# An antibody Fv against a VRR-NUC domain protein

Our starting design is an antibody Fv that rests on a helix and the adjoining loop of its target, a VRR-NUC domain protein from Eubacteriales. Every structure here is computed, and every binding outcome is inferred from those structures without measurement.

The target: MGKTLIGARVLSGSEEQEQMQVIAWARLMARKDSALKMLFHIPNGGKRGKLEAIRFKKMGVLAGVPDLFLPAPRKGYAGLFIEMKVGGNRITQQQAELIHGLSNQGYLCSVCYGADAAIKEISDYLGIRK

The starting design: VH: EVKLHQSGAELVNPGASVKISCKAPGYDLMKSITEWVKQRPGHGLEWIGEILPFLNLKNYNEKFKDKATFTADTSSNTAYMQLSSLTSDDSAVYYCAKDDNRYWGQGTTVTVSS VL: DIELTQSPSSMYASLGERVTITCKASQDVDDELNWFQQKPGKSPKTLIYHADKLQDGVPSRFSGSGSGQDYSLIISSLEFEDMGIYYCLQGNKSPATFGGGTKLELK

Folding the sequences together gives this model.
């Protein structure tokens, strides 16, 4: 019981919590591959008031863009985009279209259900062990 | 504004398979999600699952994972659903849908003979 | 699976009446809730998507409202062509699920 709480590994279904695990993993593993220092979240979601949403769109927030980006070329790709999903959450058509467009530009794009899937995808992409 | 066209009605024997097609002119199949729905009187509507061909992403409703198989042919811009080991419980109208269930095909009636 | 409970299951209404149909989800569906109409022998026709957005080609007498777990479809002034069965559908969580339907009949 306390081991789950102490390890900061809270078993939760939320996309935010799973994404935080991926980021925490990346920060720890950056010593193995410094590219992981550049893994970052693209803030493209979350609930906003009407005026704030208009402001963010004017600032260039793009609906449907994946959650995480690793701007490190590997395996012939210009970088890796990851869309985080948890539980039964579904991908939208807008997300599917944008992912397709990014892939046409030379990026690898993956949809990952949960932190473990995302960590495996990033590890495979970089050629490192988890 | 998507127009979806499905293959015609099927009368099939128990134990056989059937393959239903869904064409979606105006959608690029590579980036386009196709969803499948079953409708029977007395059982309402049931979501069977979805396919996104570009990512080879297939999500099946657990109830249908051993019944339905999704495929797509990008050269003909066609999505398919195959139903296997047909029984009378598989007699239904089957729909394809796109754009997060905003656009629906005309339906394909499958009748499994007794 | 997310259960959608529609109310009422059937109703009678007069031409020109305001009609309200409700859909309660067993958990938050984050406005990923659609309303569609189906007439006998016909395919579904989407009326409202994303809780409150009117589908192109649908008359403005149809509107949607709600958030979280509680959603409504409103027909502001019933017309003869509005007879049929109305369904809600959540697309937020796999599997997508449907309400049981509301049969709307002319009084």
């Amino acid at each position: 019981m306390g081991k789950t709480l102490i390890g900061a590994r809270v078993l939760s279904g939320s996309e935010e919590q799973e994404q935080m695990q991926v980021i925490a993993w990346a920060r720890l593993m950056a010593r193995k591959d410094s590219a992981l220092k550049m893994l970052f979240h693209i803030p493209n979601g979350g609930k906003r008031g009407k005026l704030e949403a208009i402001r963010f769109k004017k600032m260039g927030v793009l609906a449907g863009v994946p959650d995480l980006f690793l701007p490190a070329p590997r395996k012939g790709y210009a970088g890796l985009f990851i869309e985080m999903k948890v539980g039964g959450n579904r991908i939208t058509q807008q997300q599917a279209e944008l992912i397709h467009g990014l892939s046409n530009q030379g990026y690898l794009c993956s949809v990952c259900y949960g932190a473990d899937a995302a960590i495996k995808e990033i590890s495979d992409y970089l050629g490192i062990r988890k | 504004e998507v127009k979806l066209h499905q293959s015609g009605a099927e009368l099939v024997n128990p134990g056989a398979s059937v393959k239903i097609s869904c064409k979606a002119p105006g959608y690029d199949l590579m980036k386009s999600i196709t969803e499948w729905v079953k409708q029977r009187p007395g059982h309402g509507l049931e979501w069977i699952g979805e396919i996104l061909p570009f990512l080879n992403l297939k999500n099946y409703n657990e109830k249908f994972k051993d019944k339905a198989t999704f495929t797509a042919d990008t050269s003909s811009n066609t999505a398919y659903m195959q139903l296997s080991s047909l029984t009378s419980d598989d007699s239904a109208v089957y729909y394809c849908a796109k754009d997060d269930n905003r656009y629906w095909g005309q339906g394909t009636t499958v009748t499994v003979s007794s | 699976d997310i259960e959608l409970t529609q109310s009422p299951s059937s109703m009678y209404a007069s031409l020109g009446e305001r009609v309200t149909i409700t859909c309660k989800a067993s958990q938050d569906v984050d406005d990923e809730l659609n309303w569609f109409q189906q007439k006998p022998g016909k395919s579904p026709k989407t009326l409202i998507y994303h809780a409150d957005k009117l589908q192109d080609g649908v008359p403005s007498r149809f509107s949607g409202s709600g958030s979280g777990q509680d959603y409504s479809l409103i027909i502001s002034s019933l017309e003869f062509e509005d007879m049929g069965i109305y369904y809600c559908l959540q697309g937020n969580k796999s599997p997508a699920t449907f309400g049981g339907g509301t049969k709307l009949e002319l009084k």

Numbering runs sequentially along each chain, and antibody residues are labelled heavy or light. The heavy chain covers the target helix from Q93 to S103, while light CDR3 follows the target loop around G88 and N89. Target R90 sits between the chains, forming salt bridges with heavy E35 and E50. We compare each candidate with the baseline, the best design so far.

## 1. Heavy L55E

Heavy L55, in CDR2, rests against target I99. If we introduce glutamate, what we see is looser predicted binding, so leucine stays. The complex cannot be modelled reliably, but a charge probably suits this hydrophobic spot poorly.

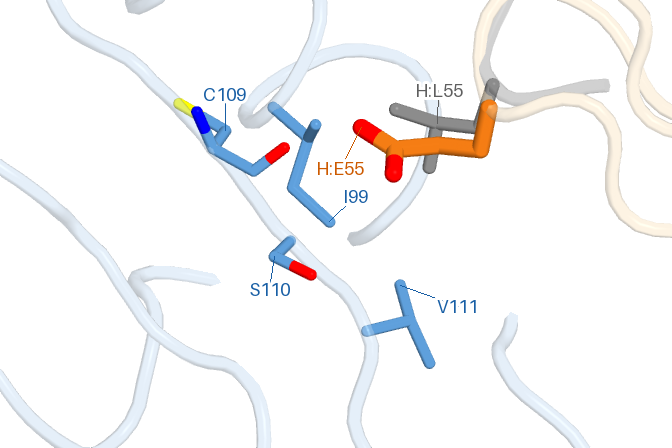
Heavy L55E near target I99, C109 and V111, with the old side chain gray, the new one orange and target residues blue. Each close-up shows one of several predicted models, with close polar atoms joined by dashes; only those that persist from model to model count as bonds in the text.

## 2. Heavy K31Y

Heavy K31, in CDR1, lies against target H100. In the K31Y variant, predicted recognition is better, making this our baseline. Tyrosine keeps the contact, and heavy D100 gains packing against target T92 and Q93. Either the aromatic ring or the loss of lysine's charge could be helping.

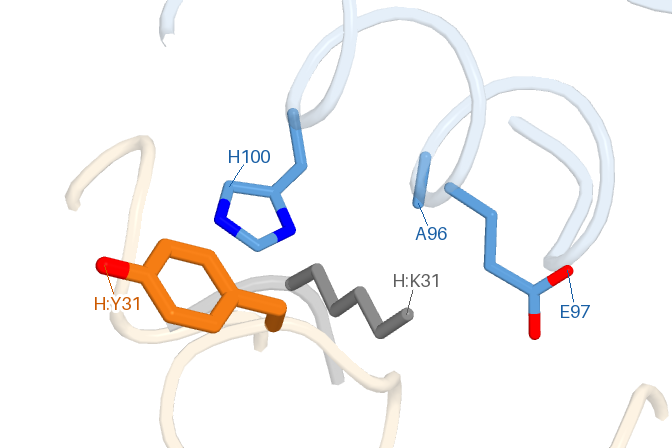
Heavy K31Y with target A96, E97 and H100.

## 3. Light N92K

Light N92, in CDR3, shares a backbone hydrogen bond with target R90. Lysine here is predicted to benefit binding, and we carry it forward. The bond persists, and neighbouring light K93 now meets target G88. With no new side-chain partner for K92, the effect may be indirect, through the loop's position.

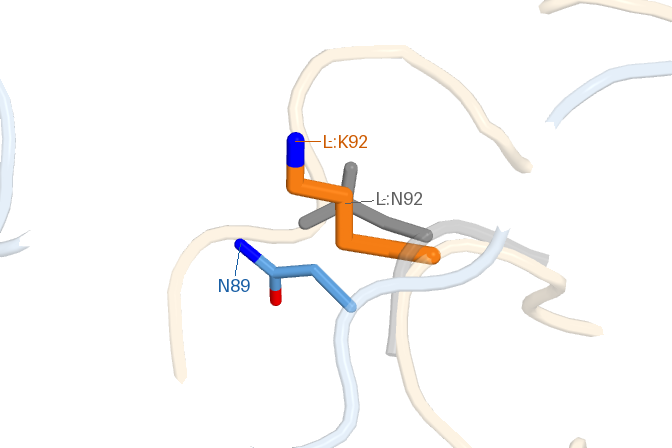
Light N92K beside target N89.

## 4. Heavy N101F

Heavy N101, in CDR3, only grazes target R90. Given N101F, the variant is expected to roughly equal the baseline, so asparagine stays. The ring lies against the arginine and heavy I33 gains contact with target A96, but heavy W47 loses its contact with target R90. These changes may cancel.

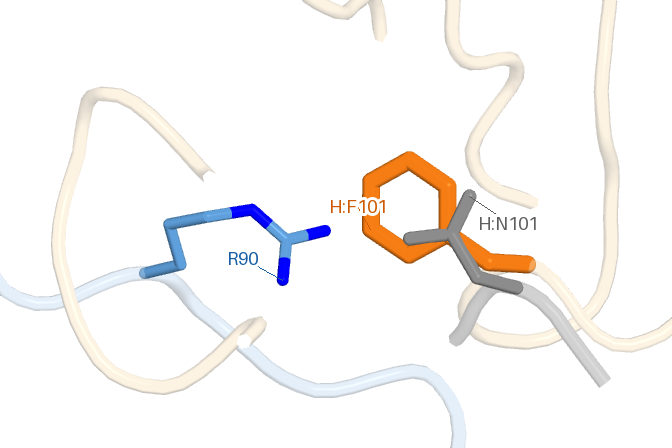
Heavy N101F beside target R90.

## 5. Heavy S32L

Heavy S32, in CDR1, brushes target Q93. Leucine is a neutral change for predicted binding, and the baseline stands. Its neighbours, heavy Y31 and I33, engage target Q93 more, but leucine itself remains at the margin, which may be why little changes.

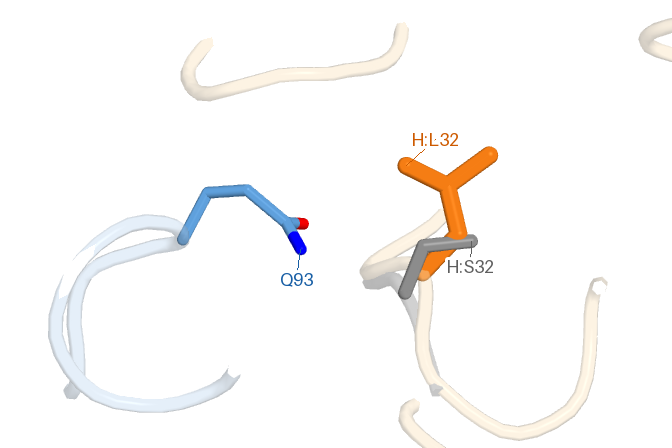
Heavy S32L beside target Q93.

## 6. Heavy I33V

Heavy I33 lies against target I91, and its backbone hydrogen-bonds to target Q93. With valine, the modelled interaction loses strength, so we keep isoleucine. The hydrogen bond survives, but the I91 contact goes, as does heavy D100's packing against target Q93. Valine, a carbon smaller, seems too short to reach its hydrophobic partner.

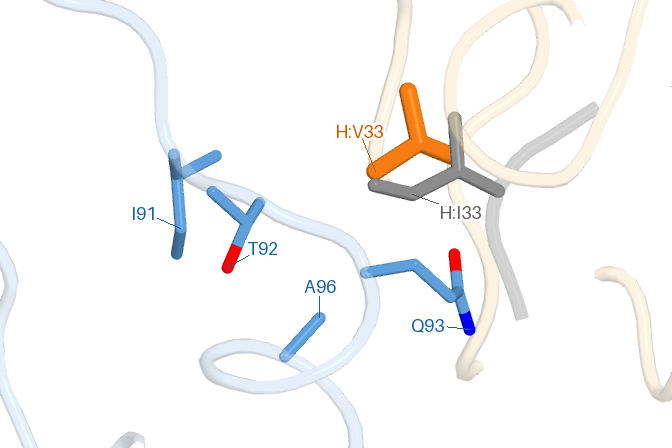
Heavy I33V with target I91, T92, Q93 and A96.

## 7. Heavy L55D + light D28L + light S94E

In this baseline, heavy L55 skims target I99 and V111, and light D28 skims target K47. Light S94 nestles against target G88 and R90, sharing a backbone hydrogen bond with G88. If we introduce all three substitutions, predicted binding is far looser, and we discard them. No dependable pose emerges and we cannot divide the blame, although an acid at heavy 55 echoes candidate 1.

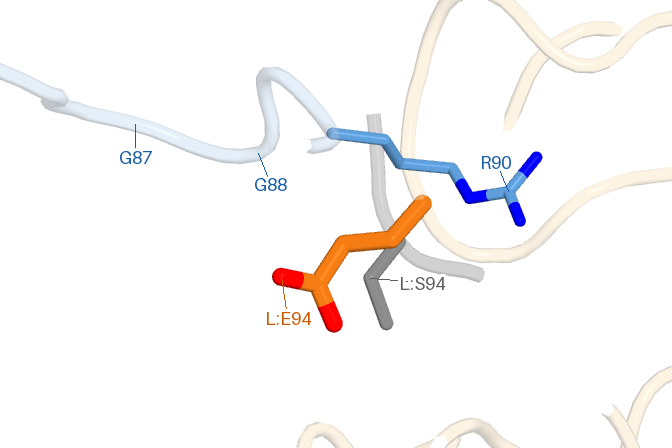
Light S94E with target G87, G88 and R90.

## 8. Heavy Y31Q + I33S + L57I

Heavy Y31 contacts target H100, heavy I33 contacts target I91 and Q93, and heavy L57 lightly meets target I91 and Y113. In this variant, predicted recognition is poorer, and the baseline stays. Glutamine still reaches target H100, and heavy I57 remains marginal. Serine loses both the I91 contact and the Q93 hydrogen bond. That fits the valine result, though this candidate does not isolate it.

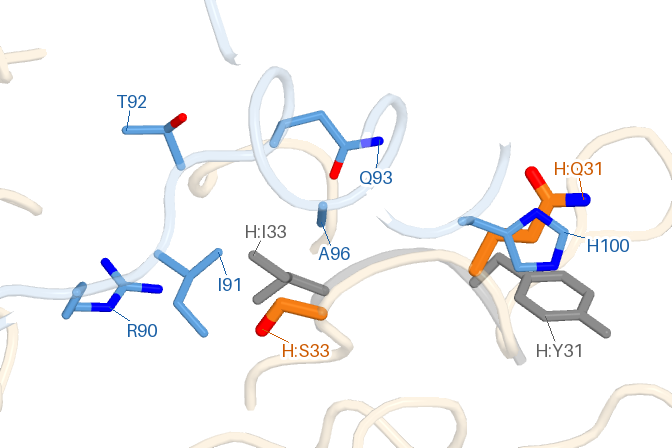
Heavy Y31Q + I33S with target I91, Q93, A96 and H100.

## 9. Heavy Y31A + S32L + F54T

Heavy Y31 and F54 both lie against target H100, with F54 also covering target I99, while heavy S32 brushes target Q93. Together, these substitutions are predicted to be beneficial, and all enter the baseline.

Threonine keeps phenylalanine's contacts and adds a hydrogen bond to target H100. Alanine still meets that histidine, and its backbone bonds to target Q93, while leucine stays peripheral. Heavy D28 now hydrogen-bonds to the histidine too, and heavy M30 settles against it. Removing the bulky rings may let these loops close around it, but no single substitution can take the credit.

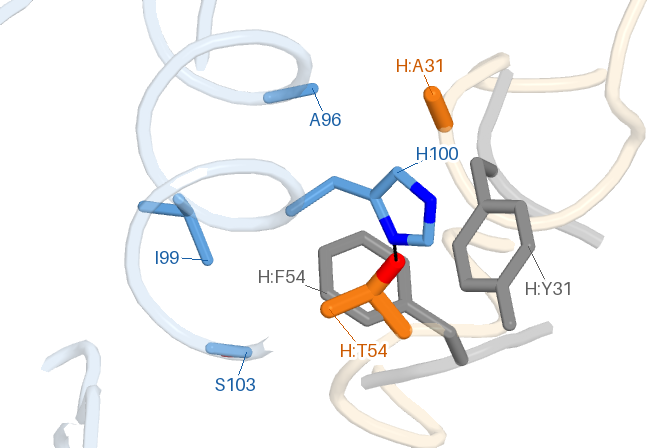
Heavy F54T + Y31A with target A96, I99, H100 and S103.

## 10. Heavy D100S

Heavy D100, in CDR3, touches target Q93 and hydrogen-bonds to its backbone. Given serine, the variant is expected to bind about as well as the baseline, which we keep. Serine gives up those contacts and only grazes target R90, so the aspartate's hydrogen bond appears dispensable here.

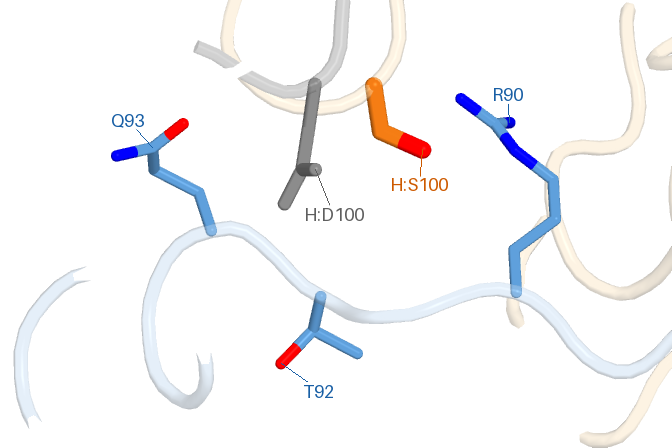
Heavy D100S with target R90, T92 and Q93.

## 11. Heavy D99W

Heavy D99, also in CDR3, lies against target Q93, close to the negative charge of target E97. Tryptophan is an improvement for predicted binding and joins the baseline. It keeps the Q93 contact while removing an acid from beside an acid. Relief of that repulsion is a likely reason, and the broad ring may also help.

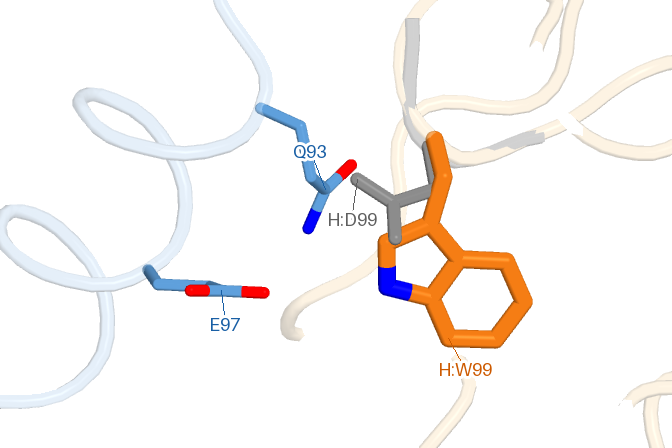
Heavy D99W with target Q93 and E97.

## 12. Heavy E50D

Heavy E50, in CDR2, forms a salt bridge with target R90. With aspartate, the modelled interaction keeps about the same strength, so glutamate stays. The shorter acid still makes the bridge, suggesting some freedom in length.

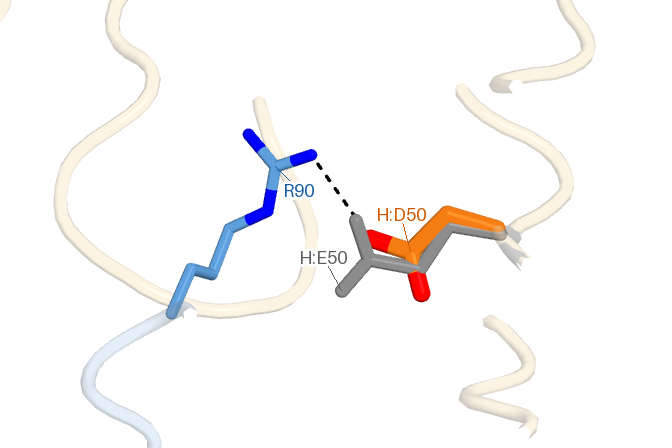
Heavy E50D beside target R90.

## 13. Heavy L32A

Heavy L32 has only a glancing contact with target Q93. If we introduce alanine, we see looser predicted binding, and we keep leucine. Alanine makes the same faint contact, so the interface does not explain the loss. Since serine and leucine were comparable earlier, size alone is no clear answer either.

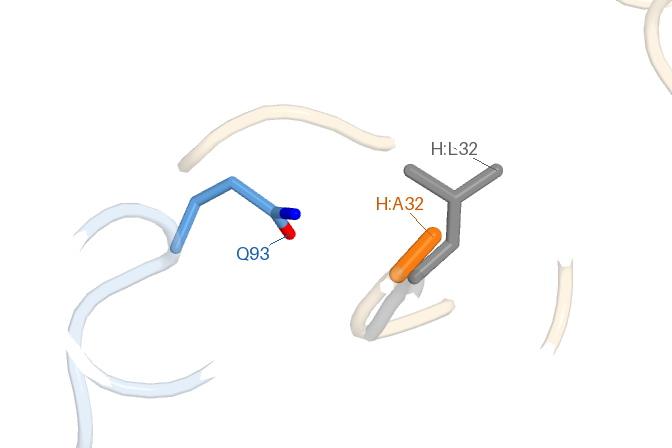
Heavy L32A beside target Q93.

## 14. Heavy D100E + light G91L + light K93P

Heavy D100 engages target T92 and Q93, and the backbone of light G91 bonds to target R90. Light K93 rests against target G88 and hydrogen-bonds to target G87 and N89. In this variant, predicted recognition is poorer, so the baseline holds.

Glutamate preserves aspartate's contacts. Leucine keeps the backbone bond and presses against target R90, which loses contact with heavy W47. Proline, which cannot donate hydrogen bonds, loses those that lysine made. Either light substitution could plausibly be responsible.

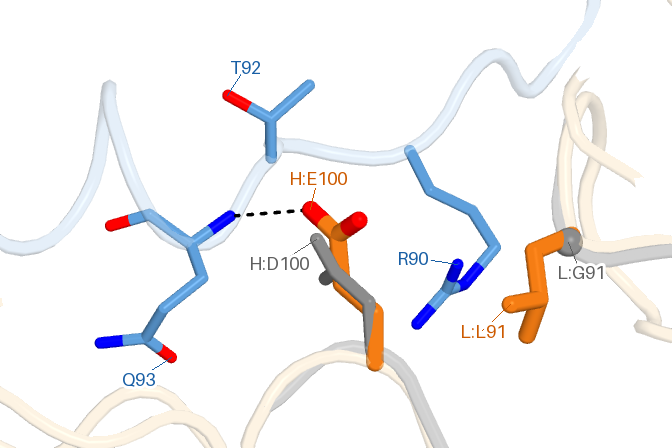
Heavy D100E + light G91L with target R90, T92 and Q93, the old binder overlaid on the new pose.

## 15. Heavy L32K + light K92N + light S94I

Heavy L32 skims target Q93. Light K92 and S94 share backbone hydrogen bonds with target R90 and G88 respectively, and S94 also touches R90. This combination is predicted to be strongly detrimental, and we set it aside.

Both backbone bonds survive, isoleucine adds contact with target G88, and heavy K32 even forms a salt bridge with target E97. The contacts therefore do not explain the drop. Reversing candidate 3 may contribute, but we cannot separate the substitutions.

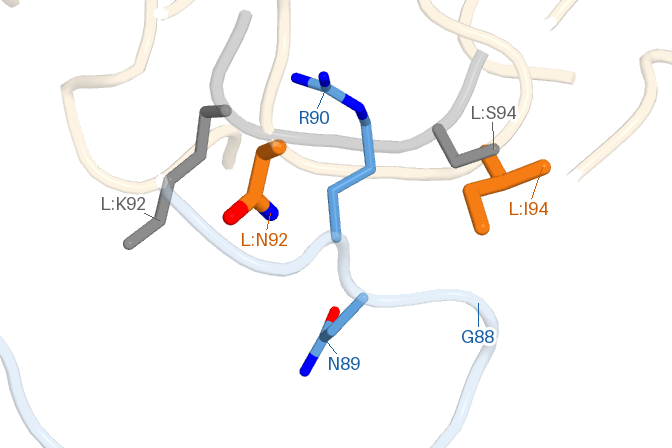
Light S94I + K92N with target G88, N89 and R90.

## The resulting design

The best design overall is candidate 11: VH: EVKLHQSGAELVNPGASVKISCKAPGYDLMALITEWVKQRPGHGLEWIGEILPTLNLKNYNEKFKDKATFTADTSSNTAYMQLSSLTSDDSAVYYCAKWDNRYWGQGTTVTVSS VL: DIELTQSPSSMYASLGERVTITCKASQDVDDELNWFQQKPGKSPKTLIYHADKLQDGVPSRFSGSGSGQDYSLIISSLEFEDMGIYYCLQGKKSPATFGGGTKLELK

It differs from the start by heavy K31A + S32L + F54T + D99W and light N92K. It is predicted to bind far better, with a confidently modelled interface.

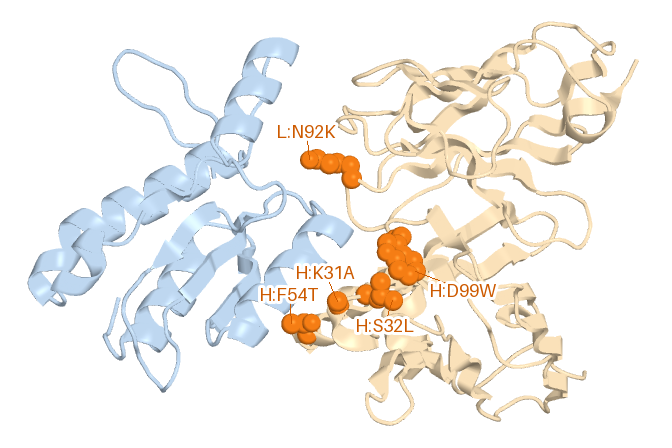
The whole final complex, with the target pale blue, the binder pale orange and side chains that differ from the start as orange spheres.

## What this target wants from a binder

Around target R90, the predictions favor designs with acids at heavy 35 and 50, either length serving at 50, and heavy W47 alongside. Light 91 to 94 follow the target loop largely through backbone hydrogen bonds. Lysine is preferred at light 92, and the best design retains light G91, K93 and S94, whose replacements were tried only in combinations.

On the hydrophobic side, the predictions favor isoleucine at heavy 33 to reach target I91, and leucine at heavy 55 against target I99. Around target H100, they favor compact heavy A31 and hydrogen-bonding T54, adopted together with L32. Near target Q93 and E97, they favor tryptophan over aspartate at heavy 99, while heavy 100 and 101 look more tolerant.

The changes to avoid, on these predictions, are an acid at heavy 55, a shorter side chain at heavy 33, alanine at heavy 32, and a negative charge at heavy 99 beside target E97.